User: How does this 76-residue minibinder sit on its target, a bacterial Cys-tRNA(Pro)/Cys-tRNA(Cys) deacylase?

Target: MKTNAARILDSLGIPYELRTYEVDPSDLTAGTVARKIGLPPEQVWKTLVARGDRHGVCFAVVPGSAQLDLKAMARLTGDRKVDTVPLKEVQPLTGYVRGGVTALGAKKAYPVYADETIELFEVVSISAGVRGTQILVAPGDYLRATRAKVGAIASPGGDAD

Starting design: MEEKRRRLEKTLKILRRFLRRLEGVDWREVYEAVRSGEDPEETVRRLLRAIRPPAARRLAEFLVRKAYEAHAALRR

Backbone model:
């Protein structure tokens, strides 16, 4: 068990699978990750770092092919406005680099919000906290481990083929 | 049986919210197709074909099939 995210799942008794893949720094997309680990792209989820004007930094977990619906996110968090944080702030805030962000084991315990469609999957892939390693885990277990609140926060129309 | 019914209701509620946000699909037609037990391949081909972009269509197809699975579980 190599990462903080995996250690947290172990401590909770949550079953998971690790899959590794060769990182191409020029292509960190969820679609490429899905192909390399042998999953349908719909099952690969990404974690975004966002900031609300009232409640501060939080994680948004959405399908890798989707974008974050910032207005829906603000409604779910109770903020008037939510934005994603600038890339340069991600590592100082979370301890993770882009392409390796996960809500599990972050530097601080930020609130987690997940798109509600996650509950319709048997297994999803999320980053293990490092580029090149994914965790496959049941959504119910993931939501418990992160204490995530769910809502319709993904915008499904933004991705290229 | 009661757990299966609640799972179907939850699945359909989430599917409805997702589809309502897309162009090229009438969520009411999809909802009725699932509940009536219409052939899932016909539903995907007939009702989801016009969704753009293709990534949104593929996710919609995945979620619709999940709804059919939940519905089929009630009929067994």
């Amino acid at each position: 068990m190599k990462t903080n995210a995996a250690r947290i799942l172990d401590s909770l008794g949550i079953p998971y699978e690790l899959r590794t893949y060769e990182v191409d720094p020029s292509d960190l997309t969820a679609g490429t990750v899905a192909r390399k680990i042998g999953l349908p792209p719909e099952q690969v989820w990404k974690t975004l770092v966002a900031r609300g004007d009232r409640h501060g930094v939080c994680f948004a977990v959405v399908p890798g092919s989707a974008q974050l619906d910032l207005k829906a996110m603000a409604r779910l968090t109770g903020d008037r406005k939510v934005d994603t944080v600038p890339l340069k702030e991600v590592q100082p805030l979370t301890g993770y680099v882009r392409g390796g962000v996960t809500a599990l084991g972050a530097k601080k315990a930020y609130p987690v919000y997940a798109d509600e469609t996650i509950e319709l999957f048997e297994v999803v892939s999320i980053s293990a906290g490092v580029r090149g390693t994914q965790i496959l885990v049941a959504p119910g277990d993931y939501l418990r481990a992160t204490r995530a609140k769910v809502g319709a926060i993904a915008s499904p129309g933004g991705d290229a083929d | 049986m009661e757990e299966k019914r609640r799972r179907l209701e939850k699945t359909l509620k989430i599917l409805r919210r997702f589809l309502r946000r897309l162009e090229g699909v009438d969520w009411r037609e999809v909802y009725e197709a699932v509940r009536s037990g219409e052939d899932p391949e016909e539903t995907v081909r007939r009702l989801l074909r016009a969704i753009r972009p293709p990534a949104a269509r593929r996710l919609a197809e995945f979620l619709v099939r999940k709804a059919y699975e939940a519905h089929a579980a009630l009929r067994r």

Advisor: It leans on its first and fourth helices. Binder Thr11, Ile14, Phe18, Phe62 and Leu63 gather around a largely nonpolar patch formed by target Thr117, Leu120 and Phe121. Binder Lys10, Arg17 and Lys66 form salt bridges with target Glu119, Glu116 and Glu122, respectively. None of these binders has been made or tested, so every structure and outcome is computed.

User: The first round makes the edits Phe18Trp and Leu63Lys. Binder Phe18 rests against target Thr117 and Pro156, and binder Leu63 against target Thr117, Leu120 and Phe121. Can this variant out-bind the start?

Advisor: No, it is predicted to fall far short, so the start remains the incumbent, the best design so far. No reliable binding arrangement emerges. Burying lysine's charge in a nonpolar patch could be costly, but the bulkier tryptophan may share the blame.

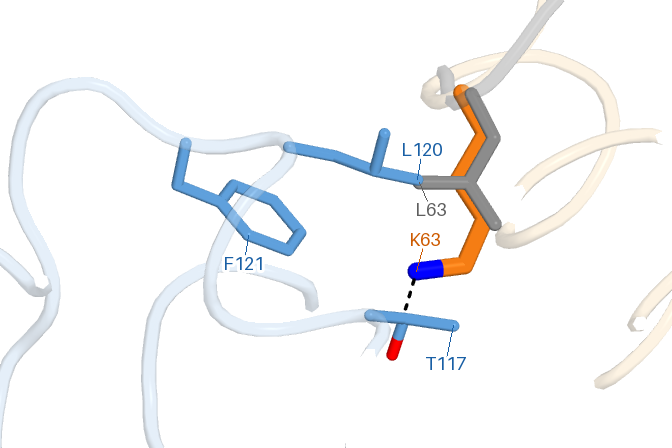
Leu63Lys is shown with the old side chain in gray, the new one in orange, and target Thr117, Leu120 and Phe121 in blue. Each close-up shows one of several predicted models, with close polar atoms joined by dashes; the text follows the consensus of the predictions, so the two can differ.

User: Next come Arg21Asn and Leu22Ala, in a binder loop. The arginine pairs with target Asp69 and hydrogen-bonds to the backbone of target Ala154, while the leucine touches target Pro156. Is this variant tighter or looser?

Advisor: Tighter, by prediction, and both edits carry forward. Neither new residue holds a steady contact, but the binder shifts, and its Arg17 gains a salt bridge to target Asp115, contact with Ala152 and a hydrogen bond to the Ala154 backbone. Shorter loop side chains may permit that seating, though neither edit can be credited alone.

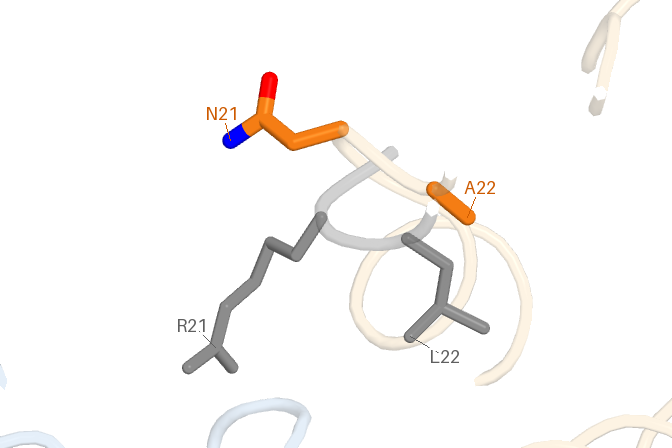
Arg21Asn and Leu22Ala are shown with the old binder laid over the new pose and no target residue close enough to draw.

User: Binder Leu63, in the fourth helix, now only grazes target Thr117 and Leu120. Could Leu63Trp boost binding?

Advisor: No, predicted binding drops sharply. Tryptophan reaches target Leu120 and Phe121, but the binder moves, and its Arg58, Leu59 and Phe62 each lose a contact. The large ring probably pries its neighbours away.

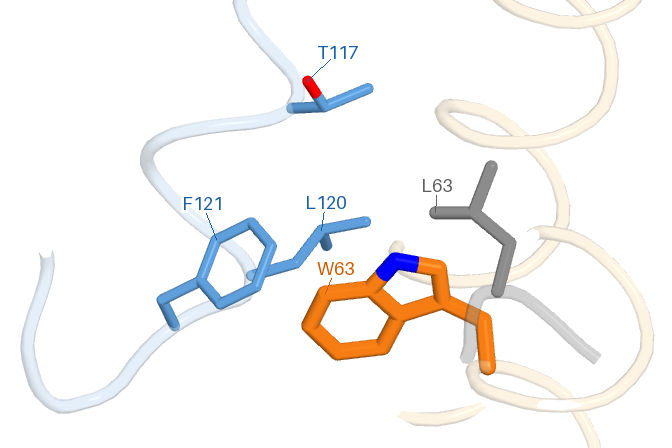
Leu63Trp is shown beside target Thr117, Leu120 and Phe121.

User: Binder Phe18, in the first helix, lies along target Ala154, Ser155 and Pro156. Can Phe18Asn out-bind the incumbent?

Advisor: No, it is modelled as far weaker. Asparagine finds no lasting contact, the pose shifts, and binder Arg17 loses its links to target Asp115 and Ala154. A small polar group apparently cannot replace the ring's broad surface.

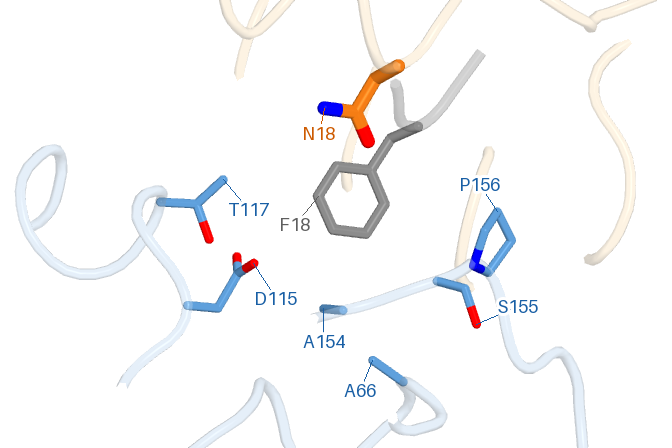
Phe18Asn is shown with target residues including Ala154, Ser155 and Pro156.

User: Binder Pro53, in a loop, brushes target Asp159 and Asp161. Is Pro53Asp tighter or looser?

Advisor: Neither; predicted affinity is about level, so proline stays. The aspartate makes no steady contact, which may explain why an added negative charge near these acids costs little.

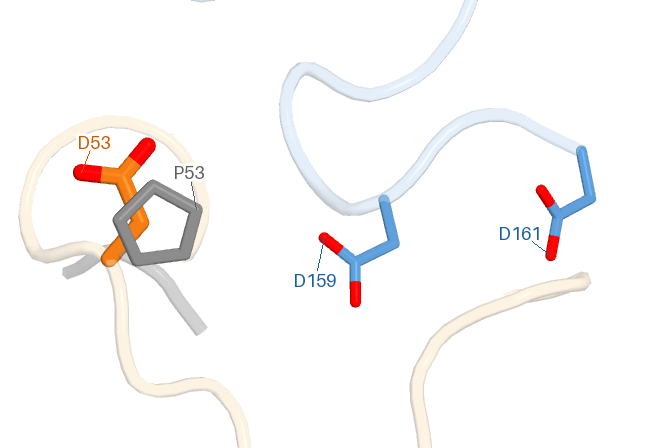
Pro53Asp is shown near target Asp159 and Asp161.

User: Binder Lys66, in the fourth helix, lies against target Leu120 and hydrogen-bonds to its backbone. Could Lys66Arg strengthen binding?

Advisor: No, it is expected to weaken it. Arginine keeps the hydrogen bond but loses the packing, and binder Phe18 leaves target Ala154 and Ser155. Its broader tip may fit less well despite carrying the same charge.

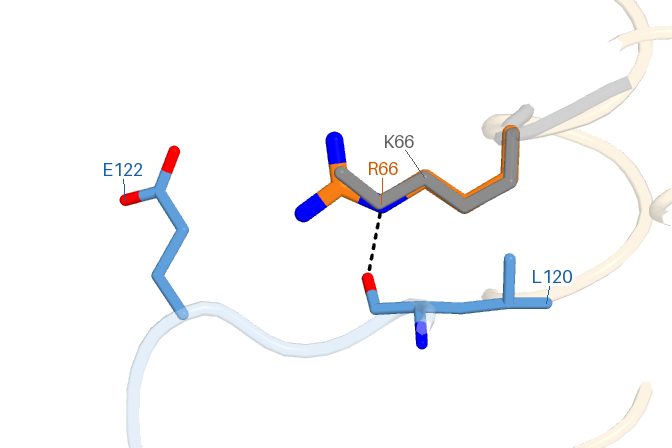
Lys66Arg is shown with target Leu120 and Glu122.

User: On the same helix, binder Arg58 touches target Pro41. Can Arg58Tyr beat the incumbent?

Advisor: No, the prediction is roughly a tie, and arginine stays. Tyrosine keeps target Pro41 and adds Ser65, while binder Arg17 lets go of target Asp115 and Ala154. Gains and losses plausibly cancel.

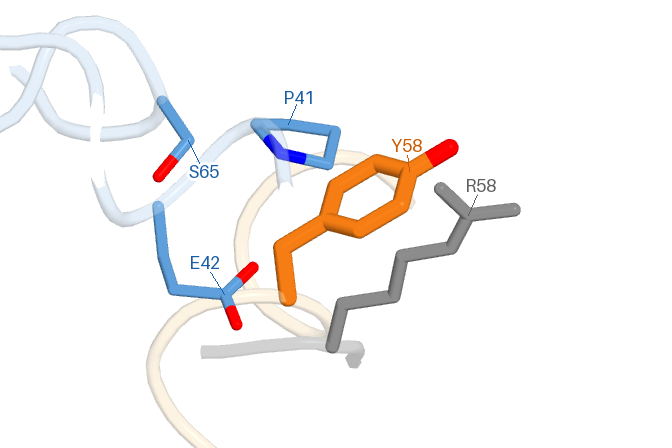
Arg58Tyr is shown with target Pro41, Glu42 and Ser65.

User: This round combines Ile14Met and Lys66Tyr. The isoleucine, in the binder's first helix, contacts target Glu116, Thr117 and Leu120, and the lysine holds target Leu120. Tighter or looser?

Advisor: Looser, as computed. Methionine keeps the same partners, while tyrosine touches target Leu120 without the backbone hydrogen bond. Binder Arg20 gains polar contacts as binder Arg17 loses some. The missing bonds may matter, but the two edits' effects cannot be separated.

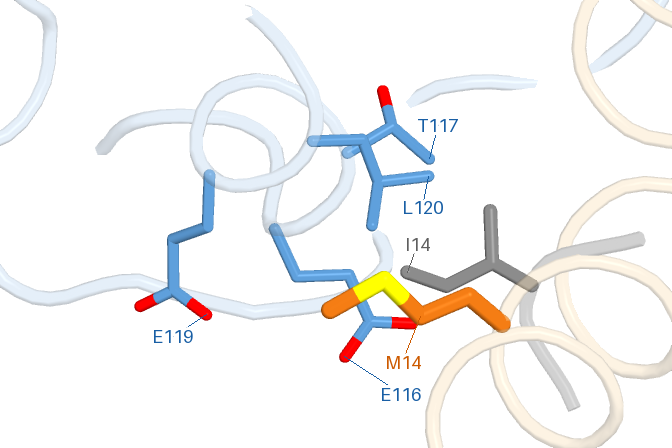
Ile14Met is shown among target Glu116, Thr117, Glu119 and Leu120.

User: Binder Pro54, at the start of the fourth helix, just reaches target Asp161. Could Pro54His improve binding?

Advisor: No, a large loss is predicted. The histidine's backbone hydrogen-bonds to target Asp161, but binder Arg17 loses target Asp115 and Ala154. That also happens in the Arg58Tyr tie, so the contacts do not explain the size of the drop. Proline's rigidity may help set the helix's start.

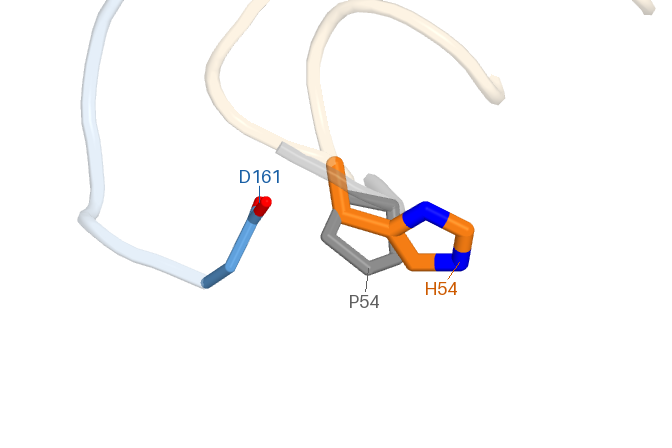
Pro54His is shown beside target Asp161.

User: What about Lys66Leu, replacing the lysine that touches and hydrogen-bonds to target Leu120? Can it out-bind the incumbent?

Advisor: No, it falls far short in the prediction. Leucine retains the packing, but its side chain cannot donate a hydrogen bond. With no other contacts changing, lysine's charged tip seems valuable on this acidic surface.

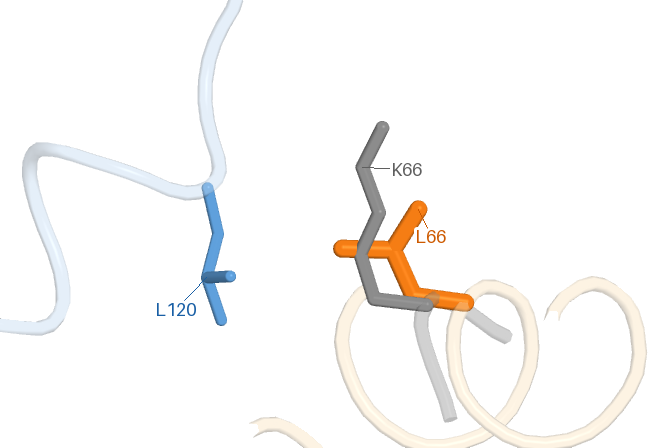
Lys66Leu is shown beside target Leu120.

User: Binder Thr11, in the first helix, skims target Leu120. Is Thr11Ile tighter or looser than the incumbent?

Advisor: It is predicted to be tighter and becomes the incumbent. Isoleucine settles against target Leu120. It branches like threonine but trades the hydroxyl for more hydrocarbon, which probably suits a leucine neighbour better.

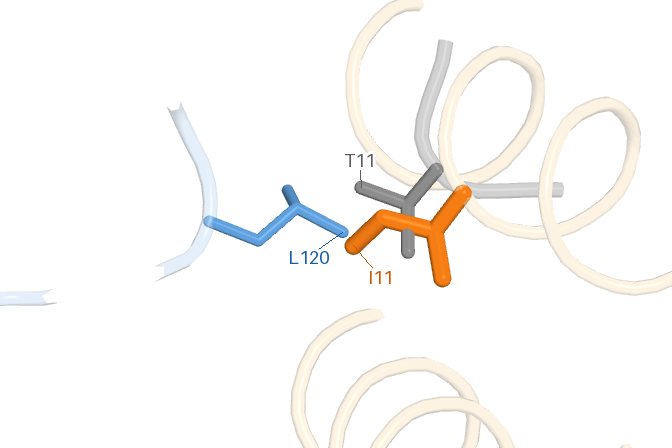
Thr11Ile is shown beside target Leu120.

User: Binder Ile14 now sits against target Glu116 and Thr117. Could Ile14Glu boost binding?

Advisor: No, computed binding is far weaker, and no dependable pose appears. The edit likely removes useful nonpolar surface while placing a negative charge near target Glu116 and Glu119.

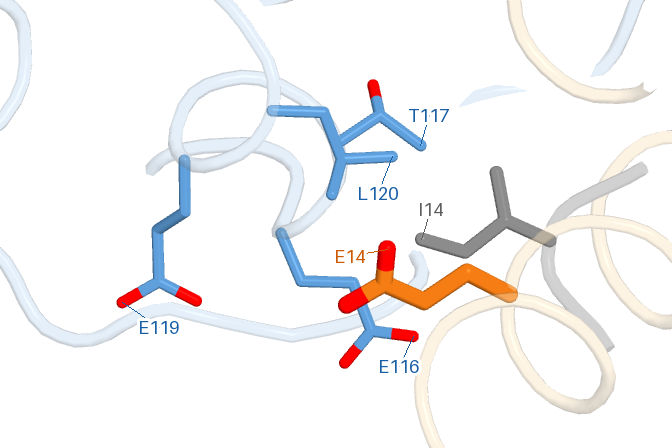
Ile14Glu is shown among target Glu116, Thr117, Glu119 and Leu120.

User: Ala55Tyr and Phe62Leu both alter the binder's fourth helix. The alanine touches target Asp161, and the phenylalanine spans target Glu42, Leu120 and Phe121. Can the pair out-bind the incumbent?

Advisor: No, it is predicted to fall well behind, by a large margin. Tyrosine meets target Glu42, Pro63, Ser65 and Ala66, while leucine keeps only Phe121. The binder shifts, and its Ile11 leaves target Leu120. Either the added bulk or the lost ring could be responsible.

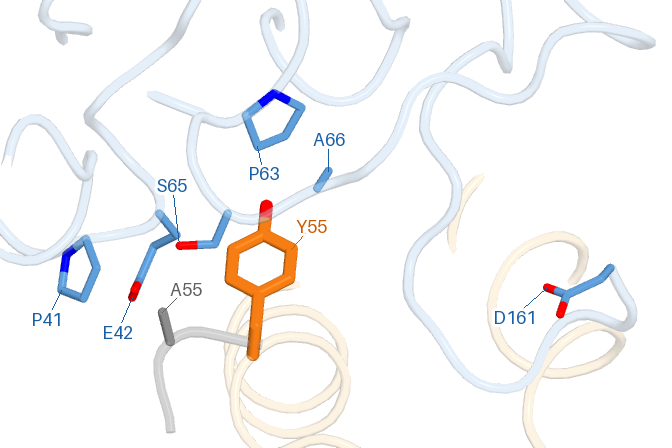
Ala55Tyr is shown with target residues including Glu42, Pro63, Ser65 and Ala66.

User: Next are Leu63His and Lys66Ile. Both old residues lightly touch target Leu120, and the leucine also grazes target Thr117. Tighter or looser?

Advisor: Far looser, as modelled. Histidine hardly reaches target Thr117, isoleucine meets Thr117 and Phe121, and the shifted binder loses contacts at its Arg17 and Pro53. Lys66Leu suggests that removing the lysine hurts, though histidine may contribute.

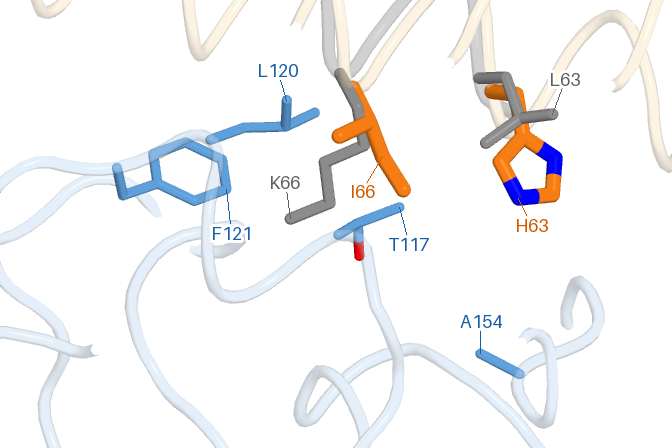
Leu63His and Lys66Ile are shown with target Thr117, Leu120, Phe121 and Ala154, the old binder laid over the new pose.

User: Could Phe62Asn, replacing the ring that spans target Glu42, Leu120 and Phe121, raise affinity?

Advisor: No, it is expected to lower it. Asparagine touches and hydrogen-bonds to target Glu42 but gives up Leu120 and Phe121. The polar bond probably cannot repay the lost hydrophobic contact.

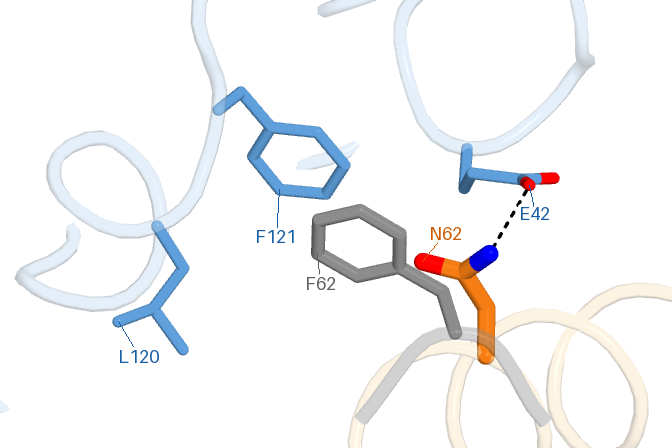
Phe62Asn is shown with target Glu42, Leu120 and Phe121.

User: Binder Phe18 now contacts target Ala154 and Ser155. Can Phe18Trp alone out-bind the incumbent?

Advisor: No, its predicted binding falls short. Tryptophan keeps both partners, adds target Pro63, Ala66 and Pro156, and hydrogen-bonds to target Thr117. These richer contacts do not explain the loss, though the larger ring may fit with some strain.

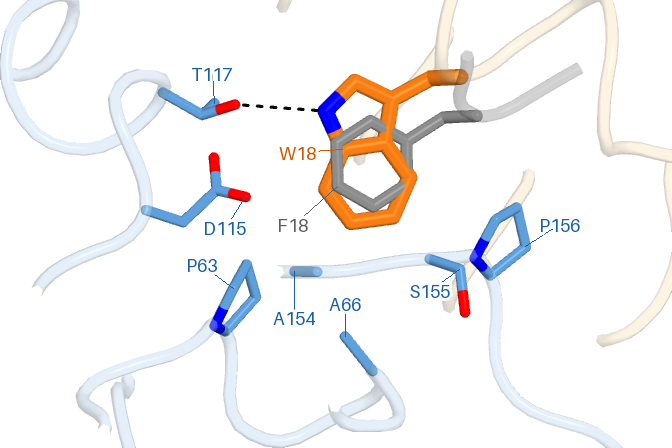
Phe18Trp is shown with target residues including Pro63, Ala66, Thr117 and Pro156.

User: Which design comes out best overall?

Advisor: The one carrying Thr11Ile, Arg21Asn and Leu22Ala. It is predicted to bind far better than the start, with a confidently modelled interface.

Final design: MEEKRRRLEKILKILRRFLRNAEGVDWREVYEAVRSGEDPEETVRRLLRAIRPPAARRLAEFLVRKAYEAHAALRR

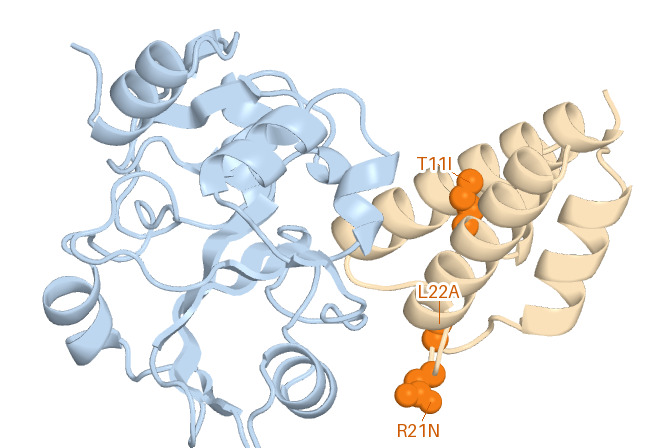
The final complex is shown with the target in pale blue, the binder in pale orange, and the Thr11Ile, Arg21Asn and Leu22Ala side chains as orange spheres.

User: What does this target want from a binder?

Advisor: The predictions favor a nonpolar core of well-fitted side chains. That means binder Ile11 against target Leu120, binder Ile14 against target Glu116 and Thr117, and binder Leu59 against target Glu42 and Pro63. Phenylalanine is favored at binder position 18, along target Ala154 and Ser155, and at binder position 62, across target Glu42, Leu120 and Phe121.

Around that core, the favored design offers positive charges: binder Lys10 meets target Glu119, and binder Arg17 meets target Asp115 and Glu116. The predictions also favor keeping binder Lys66, Leu63 and Pro54 despite their light contacts, along with the shorter Asn21 and Ala22 pair. Binder positions 53 and 58 each tolerate the one replacement tried.

They argue against an acid at binder position 14, small polar replacements for either phenylalanine, tryptophan at binder position 18 or 63, and a nonpolar residue at binder position 66. Extra contacts alone do not ensure better predicted binding.